# A minibinder for a nucleotide-diphospho-sugar transferase domain

The target was a nucleotide-diphospho-sugar transferase domain-containing protein from a viral metagenome.

Target sequence: MEAPPAAKICFITAIYGGYEKTCKPYAKQTVPADFICFTDSKTLTPNGWTIDNTPYHLTDKSHLDNDTYINSLSNNTHTFNVAKYYKQAFQNIPILKKYDAIVWLDGSVEIIYDKTAEYILSRIYTHKIIGWHHEFRNGVLRNEAVGSGDSRYSSTFWNNQRQPRQDVMAQYNEYVRNGYSEDYFKSLGPCSPHLGVWITCFVAFFNKDSIVSEFLDFWYLQTLMHTTQDQVGFSYACQKKKLIPYTLPNNEISGQDPHVATQIYRKHGHNE

Starting binder sequence: MTVKEIKKEVREIARGVDAAESLTEEEIDEIIRKLMKAQYALEPAAAKGNKDAAAFIPTVIDINRRALYGR

The two are predicted to dock like this:
Amino acid sequence: MEAPPAAKICFITAIYGGYEKTCKPYAKQTVPADFICFTDSKTLTPNGWTIDNTPYHLTDKSHLDNDTYINSLSNNTHTFNVAKYYKQAFQNIPILKKYDAIVWLDGSVEIIYDKTAEYILSRIYTHKIIGWHHEFRNGVLRNEAVGSGDSRYSSTFWNNQRQPRQDVMAQYNEYVRNGYSEDYFKSLGPCSPHLGVWITCFVAFFNKDSIVSEFLDFWYLQTLMHTTQDQVGFSYACQKKKLIPYTLPNNEISGQDPHVATQIYRKHGHNE
Amino acid sequence: MTVKEIKKEVREIARGVDAAESLTEEEIDEIIRKLMKAQYALEPAAAKGNKDAAAFIPTVIDINRRALYGR
Repeated sequence: MEAPPAAKICFITAIYGGYEKTCKPYAKQTVPADFICFTDSKTLTPNGWTIDNTPYHLTDKSHLDNDTYINSLSNNTHTFNVAKYYKQAFQNIPILKKYDAIVWLDGSVEIIYDKTAEYILSRIYTHKIIGWHHEFRNGVLRNEAVGSGDSRYSSTFWNNQRQPRQDVMAQYNEYVRNGYSEDYFKSLGPCSPHLGVWITCFVAFFNKDSIVSEFLDFWYLQTLMHTTQDQVGFSYACQKKKLIPYTLPNNEISGQDPHVATQIYRKHGHNE
Repeated sequence: MTVKEIKKEVREIARGVDAAESLTEEEIDEIIRKLMKAQYALEPAAAKGNKDAAAFIPTVIDINRRALYGR
């Protein structure tokens, strides 16, 4: 029997502090694909994922004792923020360097489409990043920042842990002060009014490209400097690095690309 | 590189950032690249309890911000 070809794509997630009790199952893919869950849990139900307990994230927690010099939100101790290392800094993880494509999935996301890996691989070498537009923001980043003020980012306590209050609106205002323009993505063509805010619960990257490497470092820096609302930082990074994700669903830009999120993935409630 | 050597390199970068009247986009990109590399090099030592490395990481982040925003 021939050995299967080595996977060129890896789906990754990170589950720290018991944020989820299980990895979500995934549809068997039509091409080789690896699924790796980074976690502190010894009891997490893997549902087919490879479990890696190595703590590649190395966030110093001592900085939270002083509010004068510290862009401390990236260094707060909330276990959700540990996951941001894996989402935004995975290029520093040695076992991931061999893959051509890395796909981040939030811990609550189940891949239900068996051609997901095939689809990503057919596009990632050209387009470098594949992402989903935010259907409820109409491409306006300010609306994402405002919406974040009604969520966990504005709270000093959630999911049984304390955190610094995260001022996402201040982050957005700083971006505008430093050149962020709501018109940038709209100026890319008459069919682009929906571009400008992406959902990052599912996002794919070309893992062997220096431009993507610089994007990831810049995106992670936004989280370190500002807030863990990485979707606001994502749009800023796209504009700053002039890197526009291949955006789903977008028939007008990508031709006949009929995939909608509900055909590719399902989002679960937490701790399921 | 040792933690001491990394800190020395970062401080040299900081002096350049603070002395510059302005930085080009290419200069800022190079500075960010160097500072992120320095931060990633400090993180394993900080995680193992090296207090000097841990205390310096916020400084690296602040220098990155100053380079990016010019202040």

All structures and binding effects described here were predicted by computation, and none was measured.

## The binder's second and third helices

The first design carried E43Q, a replacement predicted to be favorable. In the binder's second helix, Glu43 had rested against the target's Leu58, whereas Gln43 formed a hydrogen bond with the target's Tyr220. The binder shifted, bringing its Gln39 against the target's Leu224. Glutamine keeps the length of glutamate but is neutral and can donate hydrogen bonds, which may have suited these uncharged neighbors. E43Q was carried forward.

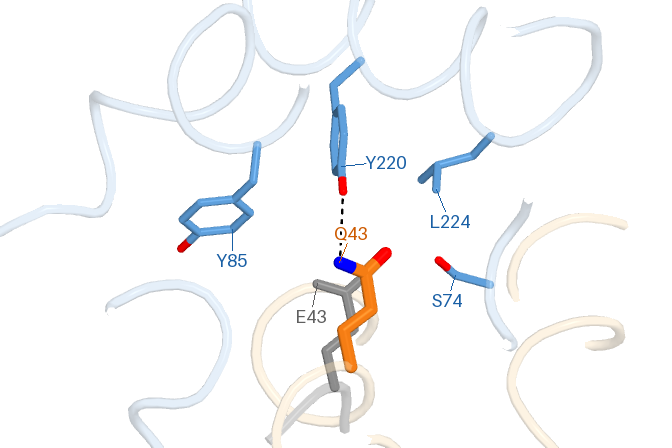
E43Q near the target's Tyr85, Tyr220 and Leu224, with the old binder laid onto the new pose, the old side chain gray, the new one orange and target residues blue. In every panel, a dashed line is a polar contact in that particular model; only those that persist from model to model count as bonds in the text.

Q39F with I61K was predicted to reduce affinity sharply relative to the best design so far. The binder's Phe39 kept the contact with the target's Leu224. In the third helix, however, Ile61 had nestled against the target's Leu224 and Met225, and Lys61 only grazed Leu73 and Leu224 in a shifted pose. A charged side chain on this nonpolar patch was a plausible cause, although the replacements were not tested separately. Neither was kept.

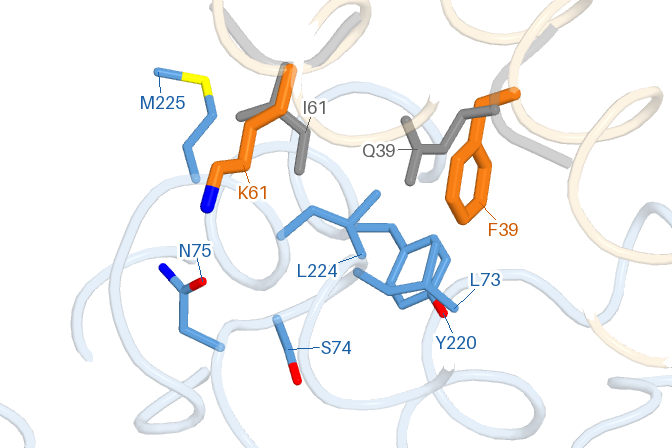
I61K and Q39F with the target's Leu73, Tyr220, Leu224 and Met225.

With Q43L, K48L and I61Y in place, the binder was predicted to fall far short of the best design so far. Its Leu43 traded the hydrogen bond to the target's Tyr220 for contact with Leu224. Its Leu48 reached the target's Leu64, Thr68 and Ile70, where Lys48 had found no regular partner, and its Tyr61 still lay against Leu224 and Met225. Meanwhile, the binder's Gln39 lost the target's Leu224, and its Ala47 lost Leu58. The added nonpolar contacts apparently did not make up for what was disturbed, and the design was dropped.

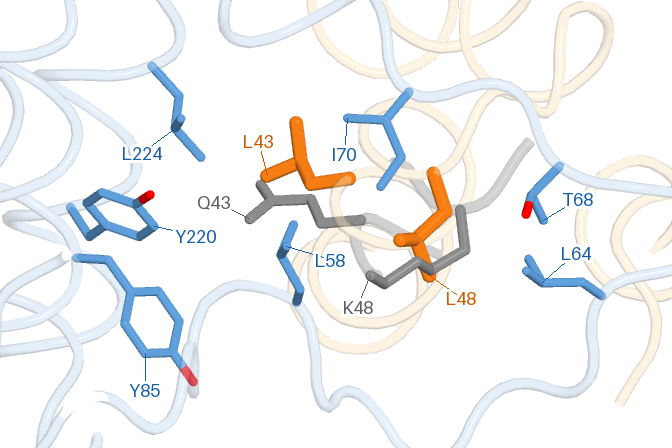
K48L and Q43L with the target's Leu58, Leu64, Thr68, Ile70, Tyr220 and Leu224.

With R65M and L68W applied, predicted binding was greatly reduced. Both positions lay in the binder's third helix, where Arg65 had leaned on the target's Met225 and Leu68 on Phe218 and Met225. The variant could not be placed reliably, so its contacts were unknown. Tryptophan may have been too bulky for the space that held leucine, but the loss of arginine could also have mattered. Both replacements were discarded.

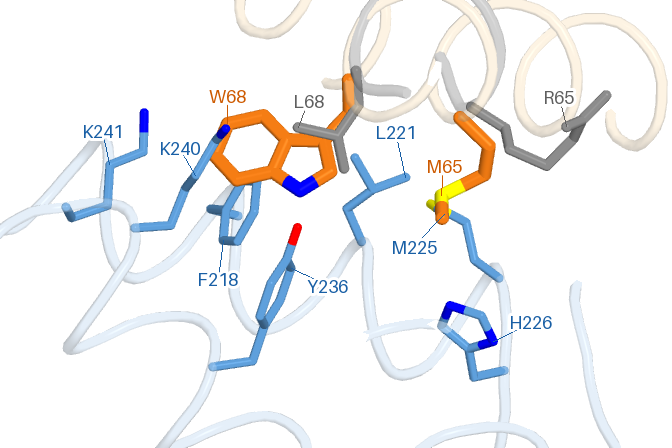
L68W and R65M, laid onto the earlier design's pose, near the target's Phe218, Leu221 and Met225.

## The binder's N-terminus and flanks

The combination of T2S, K51A and A54K was predicted to be inconsequential. Position 2 lay in the binder's N-terminal loop and positions 51 and 54 in its third helix. None held a persistent contact with the target before or after, which probably explained the tolerance. The best design so far was unchanged.

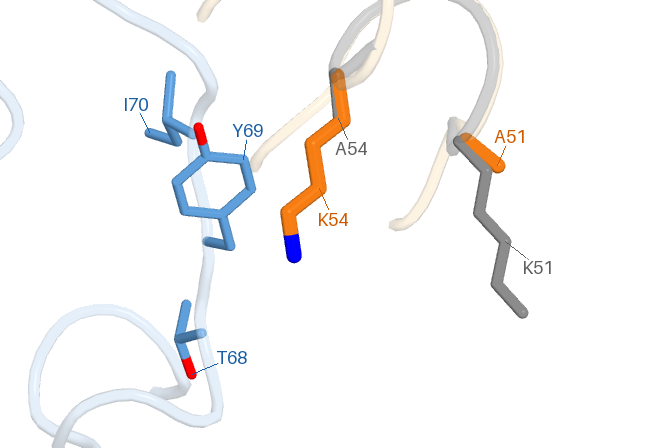
A54K and K51A near the target's Thr68, Tyr69 and Ile70, with the old binder laid onto the new pose.

T2F, E25K and K48R together had a strongly unfavorable predicted effect. The binder's Glu25 had brushed the target's Lys242, a contact that Lys25 lacked, while positions 2 and 48 remained without stable partners. The binder also adopted a different pose. Reversing a charge near a target lysine may have contributed, but the contacts did not explain so large a loss. The design was set aside.

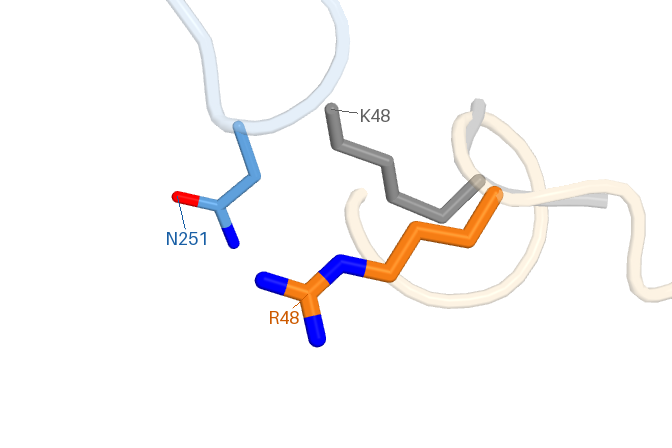
K48R near the target's Asn251, with the old binder laid onto the new pose.

## Around the target's Leu58, Leu221 and Leu224

The design with A47E and I61L was predicted to have much lower affinity. The binder's Ala47 had sat against the target's Leu58, and its Ile61 against Leu224 and Met225. No dependable model of the new complex emerged. Glutamate may have brought too much size and charge to a close nonpolar contact, or leucine's different branching may have fitted poorly. Neither replacement was retained.

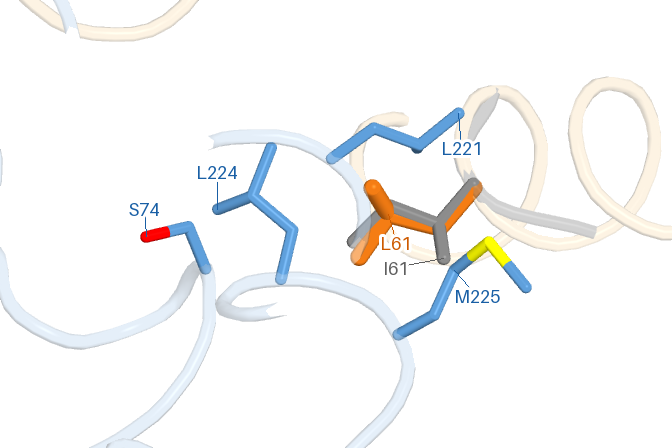
I61L, laid onto the earlier design's pose, near the target's Leu221, Leu224 and Met225.

With Q43M and N64P, the binder was predicted to underperform the best design so far. Its Met43 lay against the target's His57 and Tyr85, giving up the hydrogen bond to Tyr220. Its Pro64 touched the target's Leu221, as Asn64 had. The pose shifted, and the binder's Tyr40 no longer packed against the target's Asp217. Methionine lacks glutamine's amide, and proline tends to distort a helix, so either could have been responsible. Both were rejected.

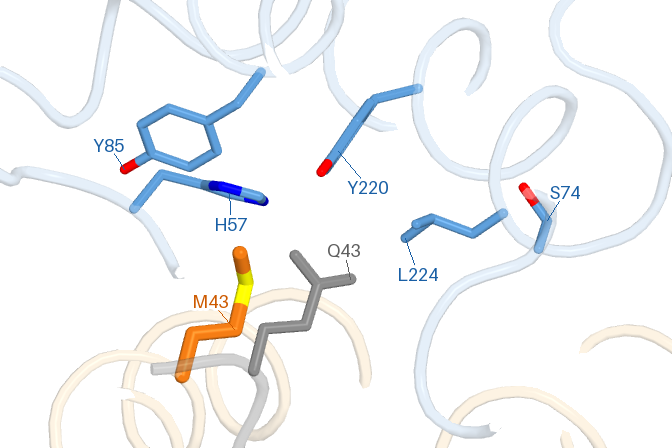
Q43M with the target's His57, Tyr85, Tyr220 and Leu224.

Once A41V, G49L and N64D were introduced, binding was expected to be much weaker. Of the original binder residues, only Asn64 had a regular partner, the target's Leu221, and the variant's placement was too uncertain to assign contacts. Aspartate may have been unwelcome beside that leucine and near the target's Asp217. Alternatively, enlarging Ala41 in the second helix or Gly49 in the following loop may have strained the binder's own fold. This design was also abandoned.

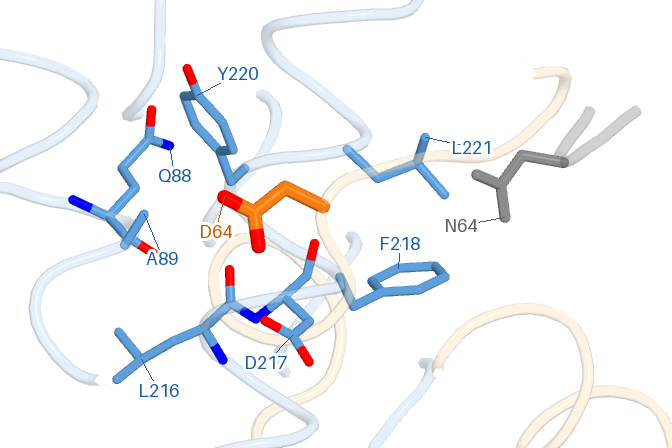
N64D, laid onto the earlier design's pose, near the target's Asp217, Phe218, Tyr220 and Leu221.

Q39H with I63T was predicted to be beneficial. The binder's His39 lay against the target's Leu224, as Gln39 had, while position 63 in the third helix stayed clear of the target. The pose shifted. Histidine's flat, polar ring may have covered the leucine better, but the contacts did not reveal which replacement helped. Both were carried forward.

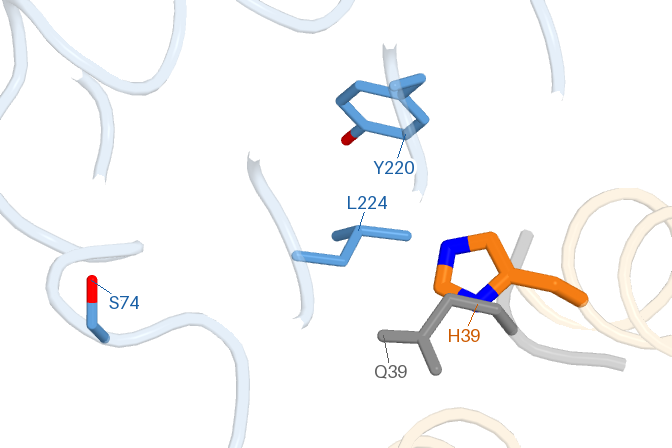
Q39H with the target's Ser74, Tyr220 and Leu224.

## The rim of the interface and the binder's C-terminus

K34R had essentially no predicted effect. It preserved a positive charge at a position in the binder's second helix where neither side chain engaged the target. A hydrogen bond appeared between the binder's Arg65 and the backbone of the target's Met225, without improving the outcome. Lys34 was retained.

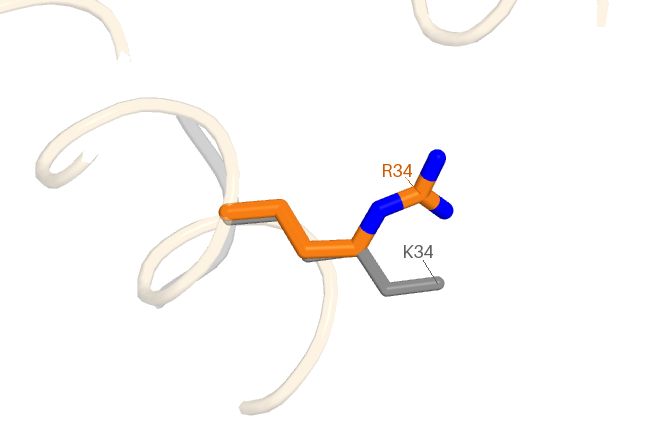
K34R, with no target residue close enough to be drawn.

The E25S, K51H and Y69T variant was predicted to lower affinity. The binder's Ser25 lost the faint contacts of Glu25 with the target's Lys240 and Lys242. Its His51 lost the contact that Lys51 had by then acquired with the target's His63. Near the binder's C-terminus, Tyr69 had lain against the target's Glu174, Asn178, Met225 and His226 and hydrogen-bonded to His226, whereas the short Thr69 only skimmed Glu174 and Asn178. Removing the ring seemed the likeliest cause, though all three positions lost contact. None of the replacements was kept.

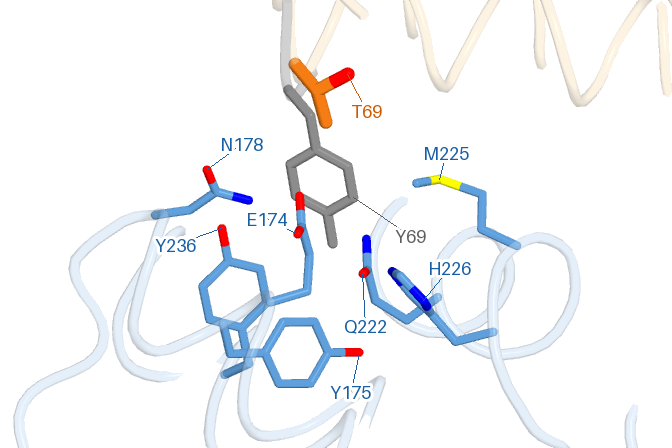
Y69T with the target's Glu174, Asn178, Met225 and His226.

With E21D, P44E and A54Q in place, the binder was predicted to outperform the best design so far. Its Gln54 reached the target's Leu58, whereas Ala54 had by this stage been touching the target's Leu64. Binder positions 21, in a loop, and 44, in the second helix, had no lasting target contact before or after. The longer glutamine may have fitted the target's loop better, and removing proline may have steadied the helix, but neither effect was isolated. All three were carried forward.

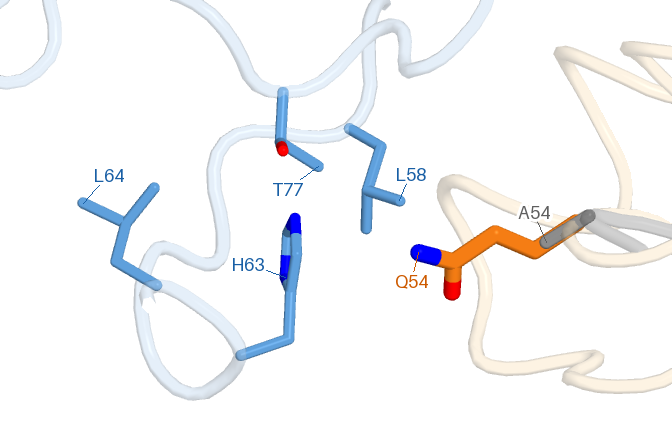
A54Q with the target's Leu58, His63, Leu64 and Thr77.

With Y69R alone, predicted binding was greatly diminished. The binder's Arg69 kept none of the tyrosine's contacts with the target's Glu174, Asn178, Met225 and His226. The pose shifted, so that the binder's Gln43 and Ala47 left the target's His57 and its Gln54 left Leu58, although its Pro58 gained the target's His63. Together with the threonine variant, this suggested that the site preferred a ring bearing a hydroxyl, and that Tyr69 helped position the whole binder. Tyr69 was retained.

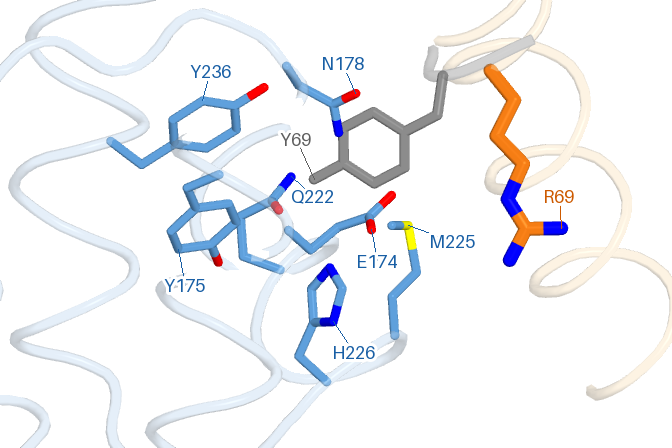
Y69R with the target's Glu174, Asn178, Met225 and His226.

The combination of H39L, Y40K and Y69R was predicted to be severely detrimental. The binder's His39 had touched the target's Leu224, and its Tyr40 had lain among Ala89, Asn92, Asp217 and Tyr220, hydrogen-bonding to Asp217. No reliable arrangement was found for the variant. Because Y69R had caused a large predicted loss by itself, the effects of the other two replacements could not be separated out. All were discarded.

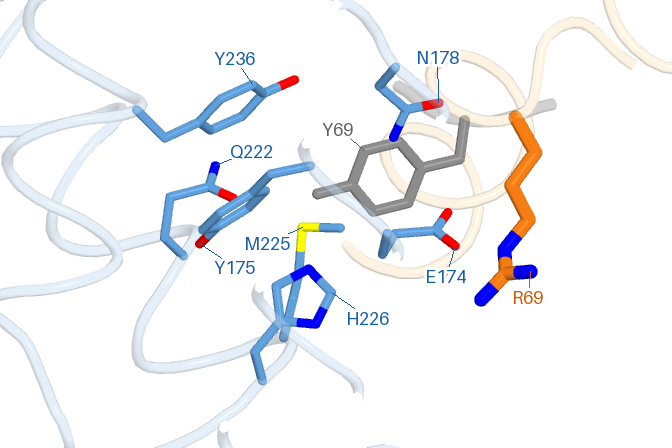
Y69R, from the design also carrying H39L and Y40K, with the target's Glu174, Asn178, Met225 and His226.

## The interface as a whole

The best design overall carried E21D, Q39H, E43Q, P44E, A54Q and I63T. It was predicted to bind far better than the starting binder, with a confidently modelled interface.

Final binder sequence: MTVKEIKKEVREIARGVDAADSLTEEEIDEIIRKLMKAHYALQEAAAKGNKDAQAFIPTVIDTNRRALYGR

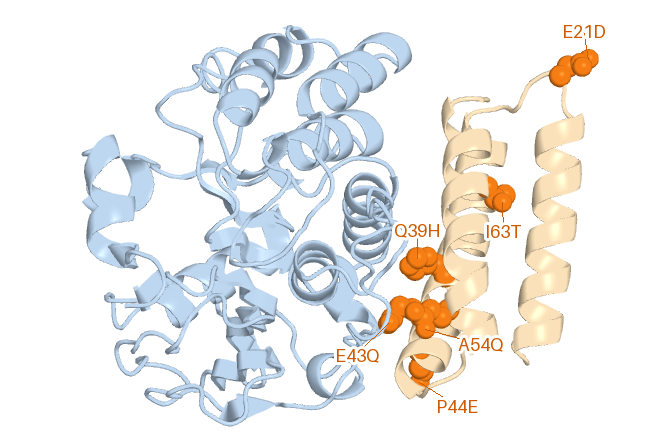
The final complex, with the target pale blue, the binder pale orange and side chains that differ from the start shown as orange spheres.

The predictions favored a binder that covered the target's helical surface at Phe218, Leu221, Leu224 and Met225. The binder's Ile32, Met36, Ile61 and Leu68 supplied nonpolar side chains there, flanked by His39, Asn64 and Arg65. Its Tyr40 and Tyr69 each combined ring packing with a hydrogen bond, to the target's Asp217 and His226 respectively. Its Asp29 and Arg33 formed salt bridges with the target's Lys241 and Glu214, though these positions were never varied.

Near the target's Tyr56 to Leu58 loop, the predictions favored neutral side chains. The binder's Gln43 ultimately hydrogen-bonded to the backbone of Tyr56 and Leu58, rather than to Tyr220. Its small Ala47 lay against His57, and its Gln54 against Leu58.

The predictions argued most directly against exchanging the binder's Tyr69 for arginine. Less certainly, because these replacements came in groups, they disfavored nonpolar residues at binder position 43, departures from isoleucine at 61, proline or aspartate at 64, and added charge or bulk at 47 or 68.